Target, D-arabinitol 2-dehydrogenase (ribulose-forming) from leotiomyceta: MFLPRTPRPLLTSLSWAPRLKAPCDMSLSPRRTLKTLPLFSLEDKTCIVTGSARGLGKEFLTAFALSGAKGACIDLSMKDCESSIASIASQVRDAYPNDPVPELRAYECNATIESDVKTTWAKIVEDFGKVDVLVTAAGIVDNVEAENYEYARWRKMLDINIDGSWLFAREAGKHMLQHNIHGSIILIASMSATICVRPQKQAAYNTSKGAVQMLSKSLATEWGPRGIRVNSLSPGYMKTDLIKGLLENEGKELVNNWEKDIPMGRMAEPHELRGTIVWMASDASSYLNGSDVIVDGGYTAW

Starting design, a 71-residue helical minibinder: MSEGSEEAKRVARSLLRRMEETGDSSESEIEALRRFINADDPDDLQDTALDLSDIDFQVSEFLQEIIRRDR

The site included the target loop from Gly139 to Glu145, a largely helical stretch from Tyr237 to Trp258, and nearby residues such as Arg54, Arg153 and Tyr205. All structures and outcomes came from computational prediction and may not reflect real binding. Every change was made in the binder.

## Trial 1

Relative to the starting design, tyrosine in place of Arg10 and Met19, glutamate in place of Asp54 and aspartate in place of Ile55 were predicted to disfavor complex formation. Asp55 formed a salt bridge with target Arg54, Glu54 reached target Ile140, and the tyrosines added no contacts. However, binder Asp56 lost target Thr240 and Leu242. The changes were dropped.

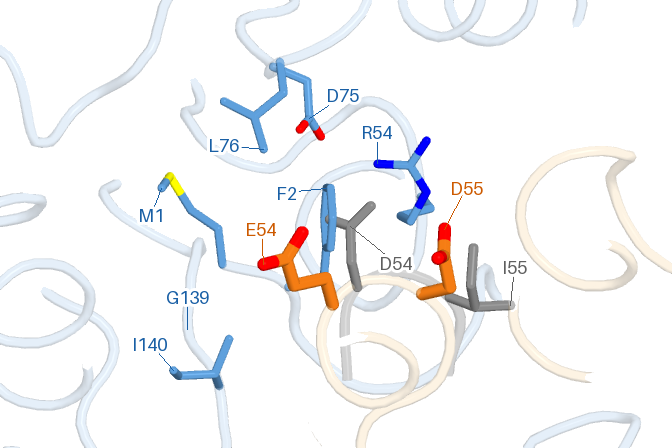
Glutamate in place of Asp54 and aspartate in place of Ile55 near target Arg54 and Ile140, with old side chains gray, new ones orange and target residues blue. Only one of the repeated predictions is pictured each time, with dashes for its possible hydrogen bonds; the text follows the consensus of the predictions, so the two can differ.

## Trial 2

Swapping in glutamate in place of Arg18, glutamine in place of Ser28, threonine in place of Asp54 and tyrosine in place of Phe57 gave a weaker predicted binder. Position 18 traded its salt bridge with target Glu248 for a hydrogen bond to Asn249, and position 28 lost its hydrogen bond to target Asp80. Thr54 touched target Ile140, while Tyr57 packed as phenylalanine had. Placing an acid near target Glu248 may have contributed, and the set was discarded.

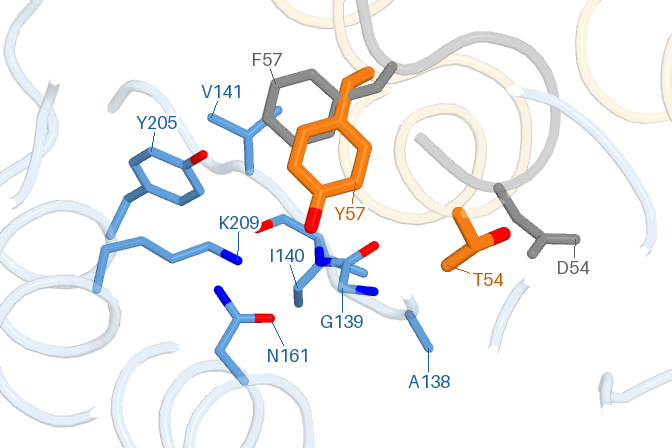
Tyrosine in place of Phe57 and threonine in place of Asp54, with target Ile140, Val141 and Tyr205.

## Trial 3

Alanine in place of Arg18, valine in place of Phe57, histidine in place of Gln64 and leucine in place of Arg68 were flagged for a possible loss of predicted affinity. Ala18 made no steady contact, and Val57 retained only target Val141. His64 lost the hydrogen bond to the target's Val141 backbone, and Leu68 could not replace arginine's bond to target Pro199. No single loss could be blamed, and none of the changes was kept.

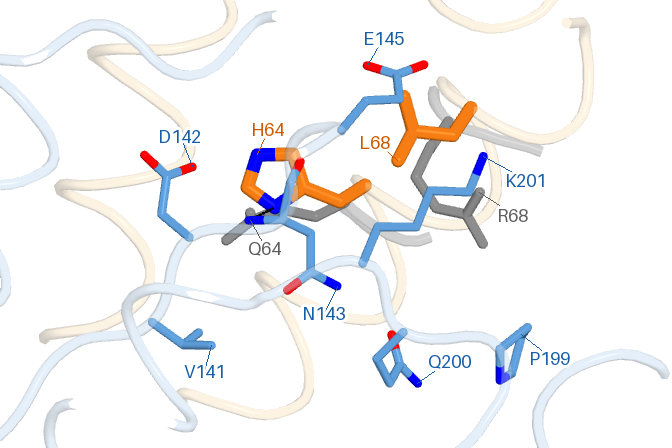
Leucine in place of Arg68 and histidine in place of Gln64, with target Val141, Asn143 and Pro199.

## Trial 4

Once tryptophan in place of Leu15, valine in place of Met19, isoleucine in place of Phe57 and tyrosine in place of Gln58 were introduced, the modelled interaction stayed about the same. Trp15 and Tyr58 packed more broadly and bonded to the target backbone at Leu242 and Gly236, respectively. The smaller Val19 only grazed target Leu242, and Ile57 lost target Tyr205. Gains and losses may have cancelled, and the starting design remained the running best.

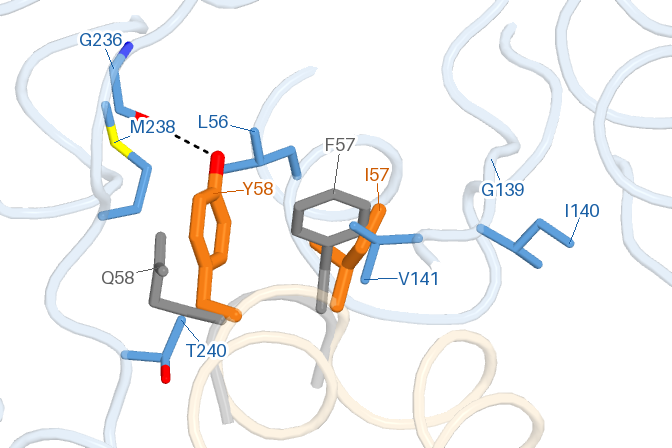
Tyrosine in place of Gln58 and isoleucine in place of Phe57, with target Ile140, Val141, Gly236 and Met238.

## Trial 5

Alanine in place of Asp54 probably brought a gain in predicted affinity. The aspartate had only brushed target Arg54, and alanine lay lightly against target Gly139 and Ile140. Binder Leu50, Ser53 and Glu61 gained contacts, although Asp56 lost its hold. A small, uncharged side chain may have let helix 3 settle against the target loop. This design became the running best.

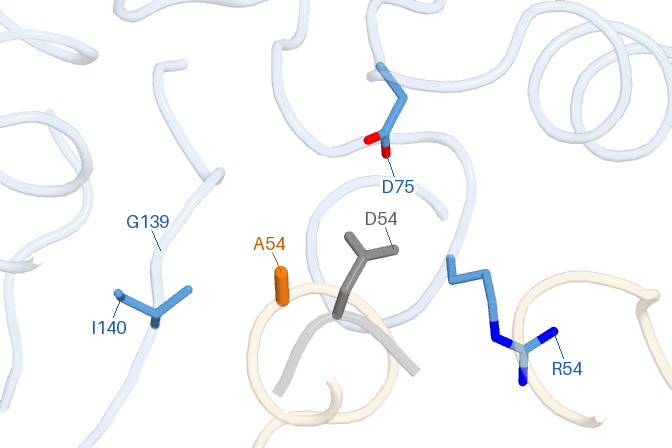
Alanine in place of Asp54, with target Arg54, Gly139 and Ile140.

## Trial 6

Calculations indicated that glutamate in place of Phe57 was roughly neutral toward complex formation. The ring had packed against target Ile140, Val141 and Tyr205, whereas glutamate lay along Gly139 and Ile140 and hydrogen-bonded to Tyr205. That bond apparently offset the lost aromatic packing. The change was not adopted.

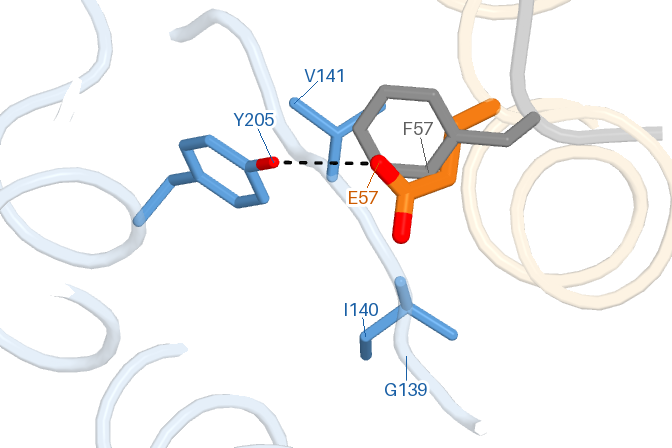
Glutamate in place of Phe57, with target Gly139, Ile140, Val141 and Tyr205.

## Trial 7

Relative to the running best, proline in place of Ser26 seemed to leave predicted complex formation unaffected. This loop serine had made only glancing contact with target Arg54 and Asp80, so little was lost when proline made no steady contact. Serine was retained.

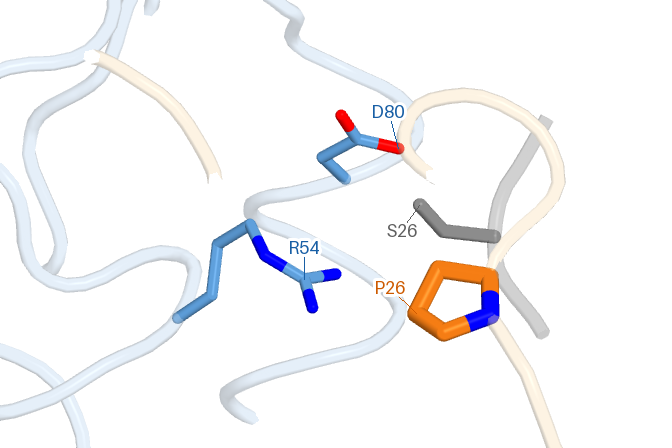
Proline in place of Ser26, with target Arg54 and Asp80.

## Trial 8

Swapping in histidine in place of Gln64 left a weaker predicted binder. Glutamine had hydrogen-bonded to the target backbone at Val141 and Asn143, but histidine merely rested on Asn143. Binder Glu61 and Glu65 also lost hydrogen bonds. The rigid ring probably suited this loop less well than a flexible amide, and glutamine stayed.

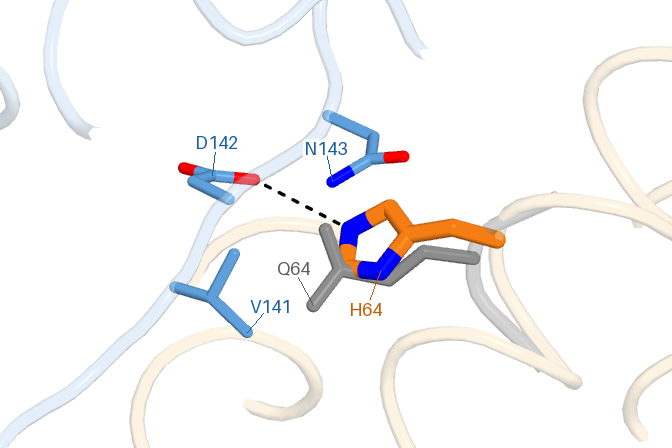
Histidine in place of Gln64, with target Val141, Asp142 and Asn143.

## Trial 9

Alanine in place of Val11 and Val59, with glutamine in place of Ser53, was flagged for a large loss of predicted affinity. The complex could not be modelled with confidence, so the new contacts were unknown. The valines had covered target Leu242, Ile243 and Leu246, and serine had bonded to the target's Val141 backbone. Lost hydrophobic packing or crowding at position 53 may have been responsible, and the set was rejected.

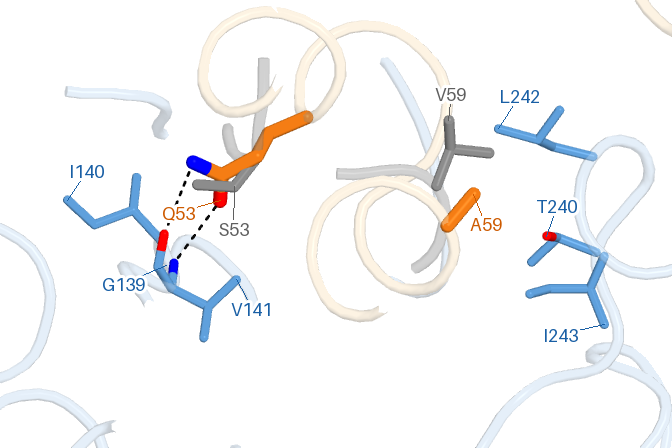
Glutamine in place of Ser53 and alanine in place of Val59, with target Val141, Leu242 and Ile243.

## Trial 10

Once glutamine in place of Ser14, glutamate in place of Phe57 and asparagine in place of Glu61 were introduced, the modelled interaction strengthened. The longer Gln14 reached target Glu250, and Glu57 again hydrogen-bonded to target Tyr205. Asn61 exchanged bonds to target Gln200 and Gln202 for one to Asn143, while binder Asp56 regained target Thr240 and Leu242. Glu57 had been neutral alone, so the gain presumably involved the other changes. All three entered the running best.

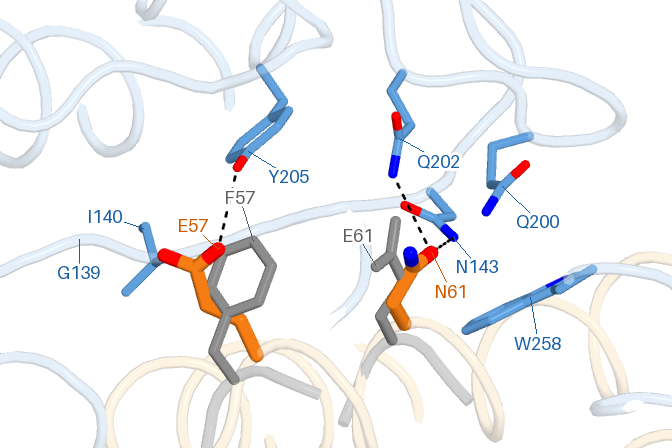
Asparagine in place of Glu61 and glutamate in place of Phe57, with target Asn143, Gln200, Tyr205 and Trp258.

## Trial 11

Isoleucine in place of Val11, aspartate in place of Glu29, tyrosine in place of Leu33 and asparagine in place of Gln64 probably made no real difference to predicted affinity. Asp29 gained a salt bridge with target Arg54 but sat near the like charge of Asp80. Ile11 and Tyr33 only grazed the target. The shorter Asn64 lost glutamine's backbone bonds, suggesting that they were dispensable or compensated for here. The running best was unchanged.

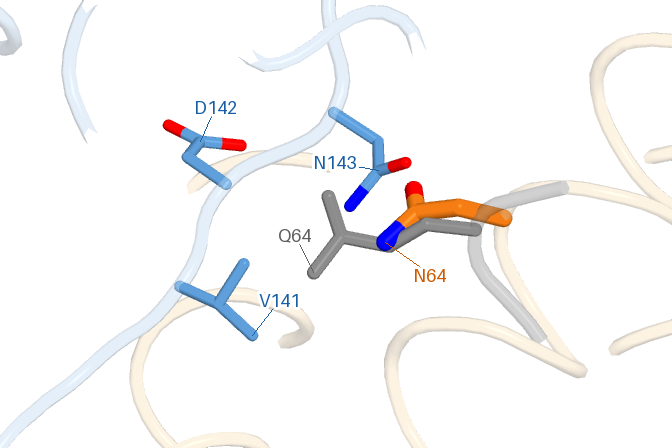
Asparagine in place of Gln64, with target Val141, Asp142 and Asn143.

## Trial 12

Calculations indicated that alanine in place of Leu33, leucine in place of Glu57 and Gln58, and aspartate in place of Arg69 disfavored complex formation. The leucines packed against the target but could not hydrogen-bond to its Tyr205 or Met238 backbone. Asp69 lost contact with target Leu254, and position 33 stayed off the interface. Added hydrophobic contact apparently did not cover these losses, and the changes were dropped.

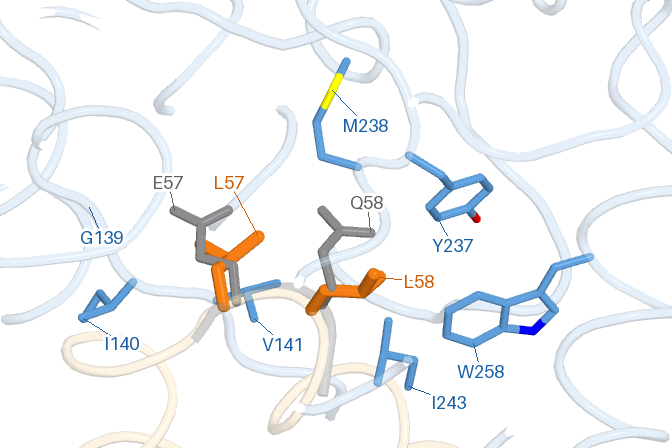
Leucine in place of Gln58 and Glu57, with target Ile140, Val141, Met238 and Trp258.

## Trial 13

Relative to the running best, tyrosine in place of Asp56 was predicted to disfavor complex formation strongly. Aspartate, in the loop before helix 4, had hydrogen-bonded to target Thr240. Tyrosine instead packed on target Arg54 and Leu242, and binder Gln58 and Phe62 lost contacts. Because the design from trial 5 had improved without the Thr240 bond, bulk or a disturbed helix start seemed the likelier cause. Aspartate was kept.

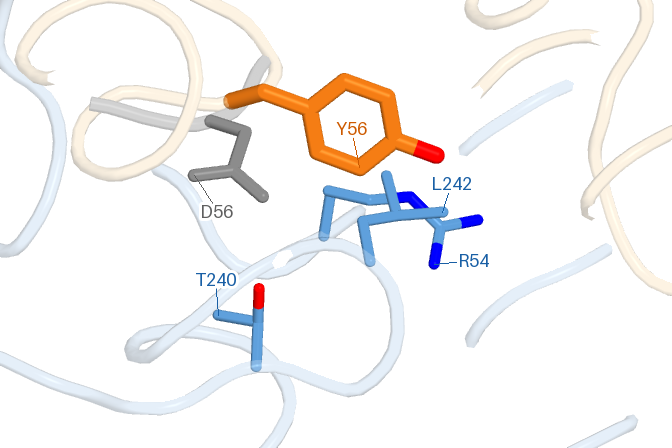
Tyrosine in place of Asp56, with target Arg54, Thr240 and Leu242.

## Trial 14

Swapping in phenylalanine in place of Gln64 produced a weaker predicted binder. The ring packed on target Asp142 and Asn143 but could not bond to the backbone, and binder Gln58 lost its bond to target Met238. Together with the histidine and asparagine results, this suggested that the position suited an amide better than a ring. Glutamine was retained.

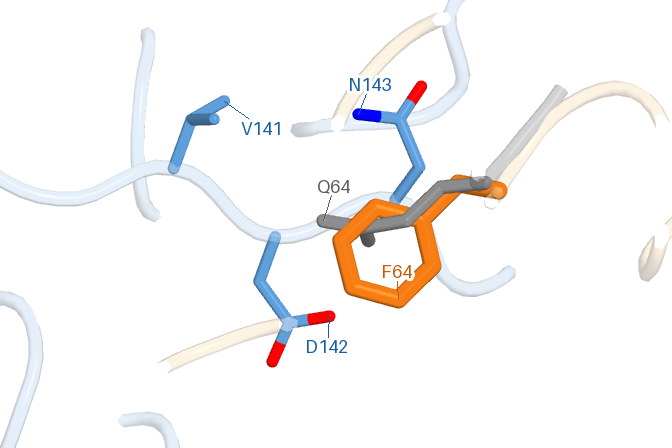
Phenylalanine in place of Gln64, with target Val141, Asp142 and Asn143.

## Trial 15

Glutamate in place of Asp47, tyrosine in place of Phe62 and methionine in place of Arg68 were flagged for a possible loss of predicted affinity. Glu47 lost the salt bridge with target Arg153, and Met68 lacked arginine's bond to the target's Pro199 backbone. Tyr62 kept most of its packing but brought a hydroxyl to a hydrophobic patch. Any of these could have contributed, and none was kept.

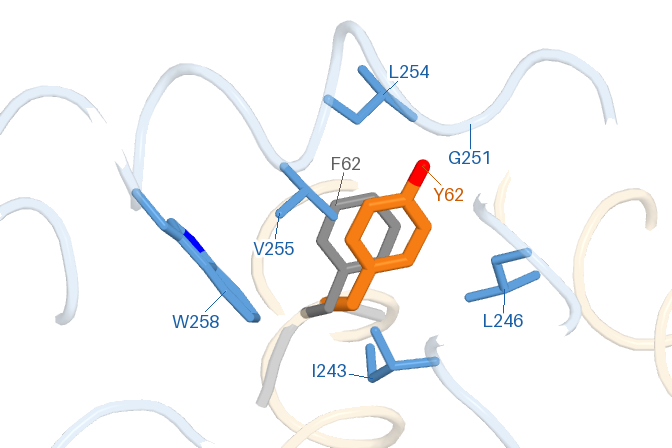
Tyrosine in place of Phe62, with target Leu246, Leu254, Val255 and Trp258.

## Trial 16

Once glutamine in place of Glu7, isoleucine in place of Val11, asparagine in place of Asp24 and valine in place of Ile55 were introduced, the modelled interaction strengthened. Gln7 gained a hydrogen bond to target Glu250, and Asn24 lay just within reach of target Asp241. Ile11 and Val55 kept the earlier packing on target Glu250 and Arg54, respectively. Removing negative charge near target acids may have helped, although no change was tested alone. All four were kept.

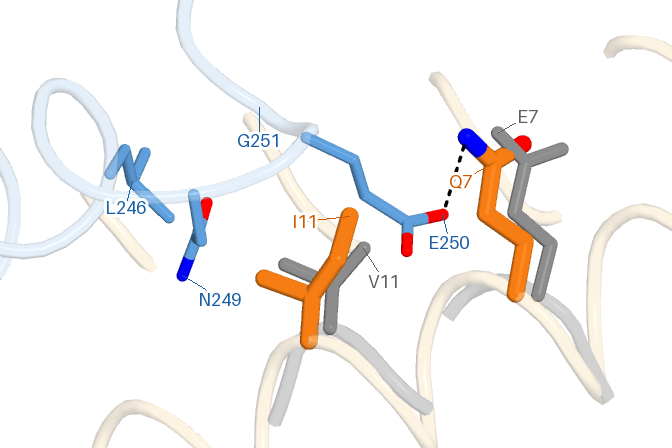
Isoleucine in place of Val11 and glutamine in place of Glu7, with target Leu246, Asn249 and Glu250.

## The final design

The best design combined the changes from trials 5, 10 and 16. Its interface was modelled with confidence, and it was predicted to bind far better than the start.

Final sequence: MSEGSEQAKRIARQLLRRMEETGNSSESEIEALRRFINADDPDDLQDTALDLSAVDEQVSNFLQEIIRRDR

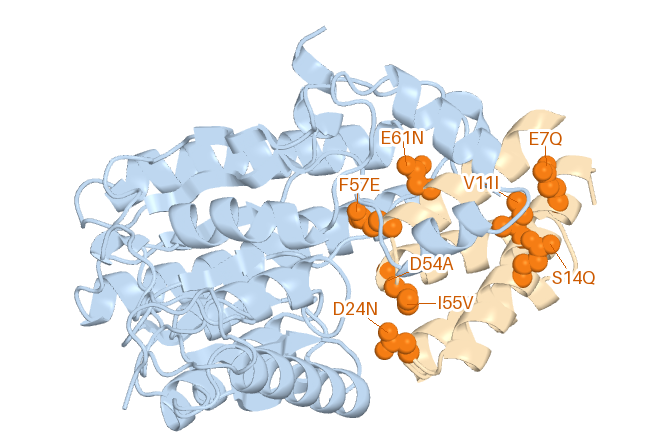
The final complex, with the target pale blue, the binder pale orange and side chains that differ from the start as orange spheres.

The predictions favored a hydrophobic center, with binder Leu15, Met19, Val59 and Phe62 covering the target surface from Leu242 to Trp258, and Leu50 on target Ile140. Around it, the preferred designs used binder Ser53, Gln58, Asn61 and Gln64 to hydrogen-bond to the target's loops. Binder Arg18 and Asp47 paired with target Glu248 and Arg153, Arg68 bonded to the target's Pro199 backbone, and amides at positions 7 and 14 faced target Glu250 and Asn249. Many of these preferences rested on grouped changes.

The single changes gave the clearest guidance. The predictions favored alanine over aspartate at binder position 54, a compact aspartate at 56 and glutamine at 64, and they accepted either phenylalanine or glutamate at 57. They argued against aromatic rings at 56 and 64 and, less certainly, against shrinking the hydrophobic side chains at 11 and 59, enlarging Ser53, or placing acids opposite the target's acidic residues.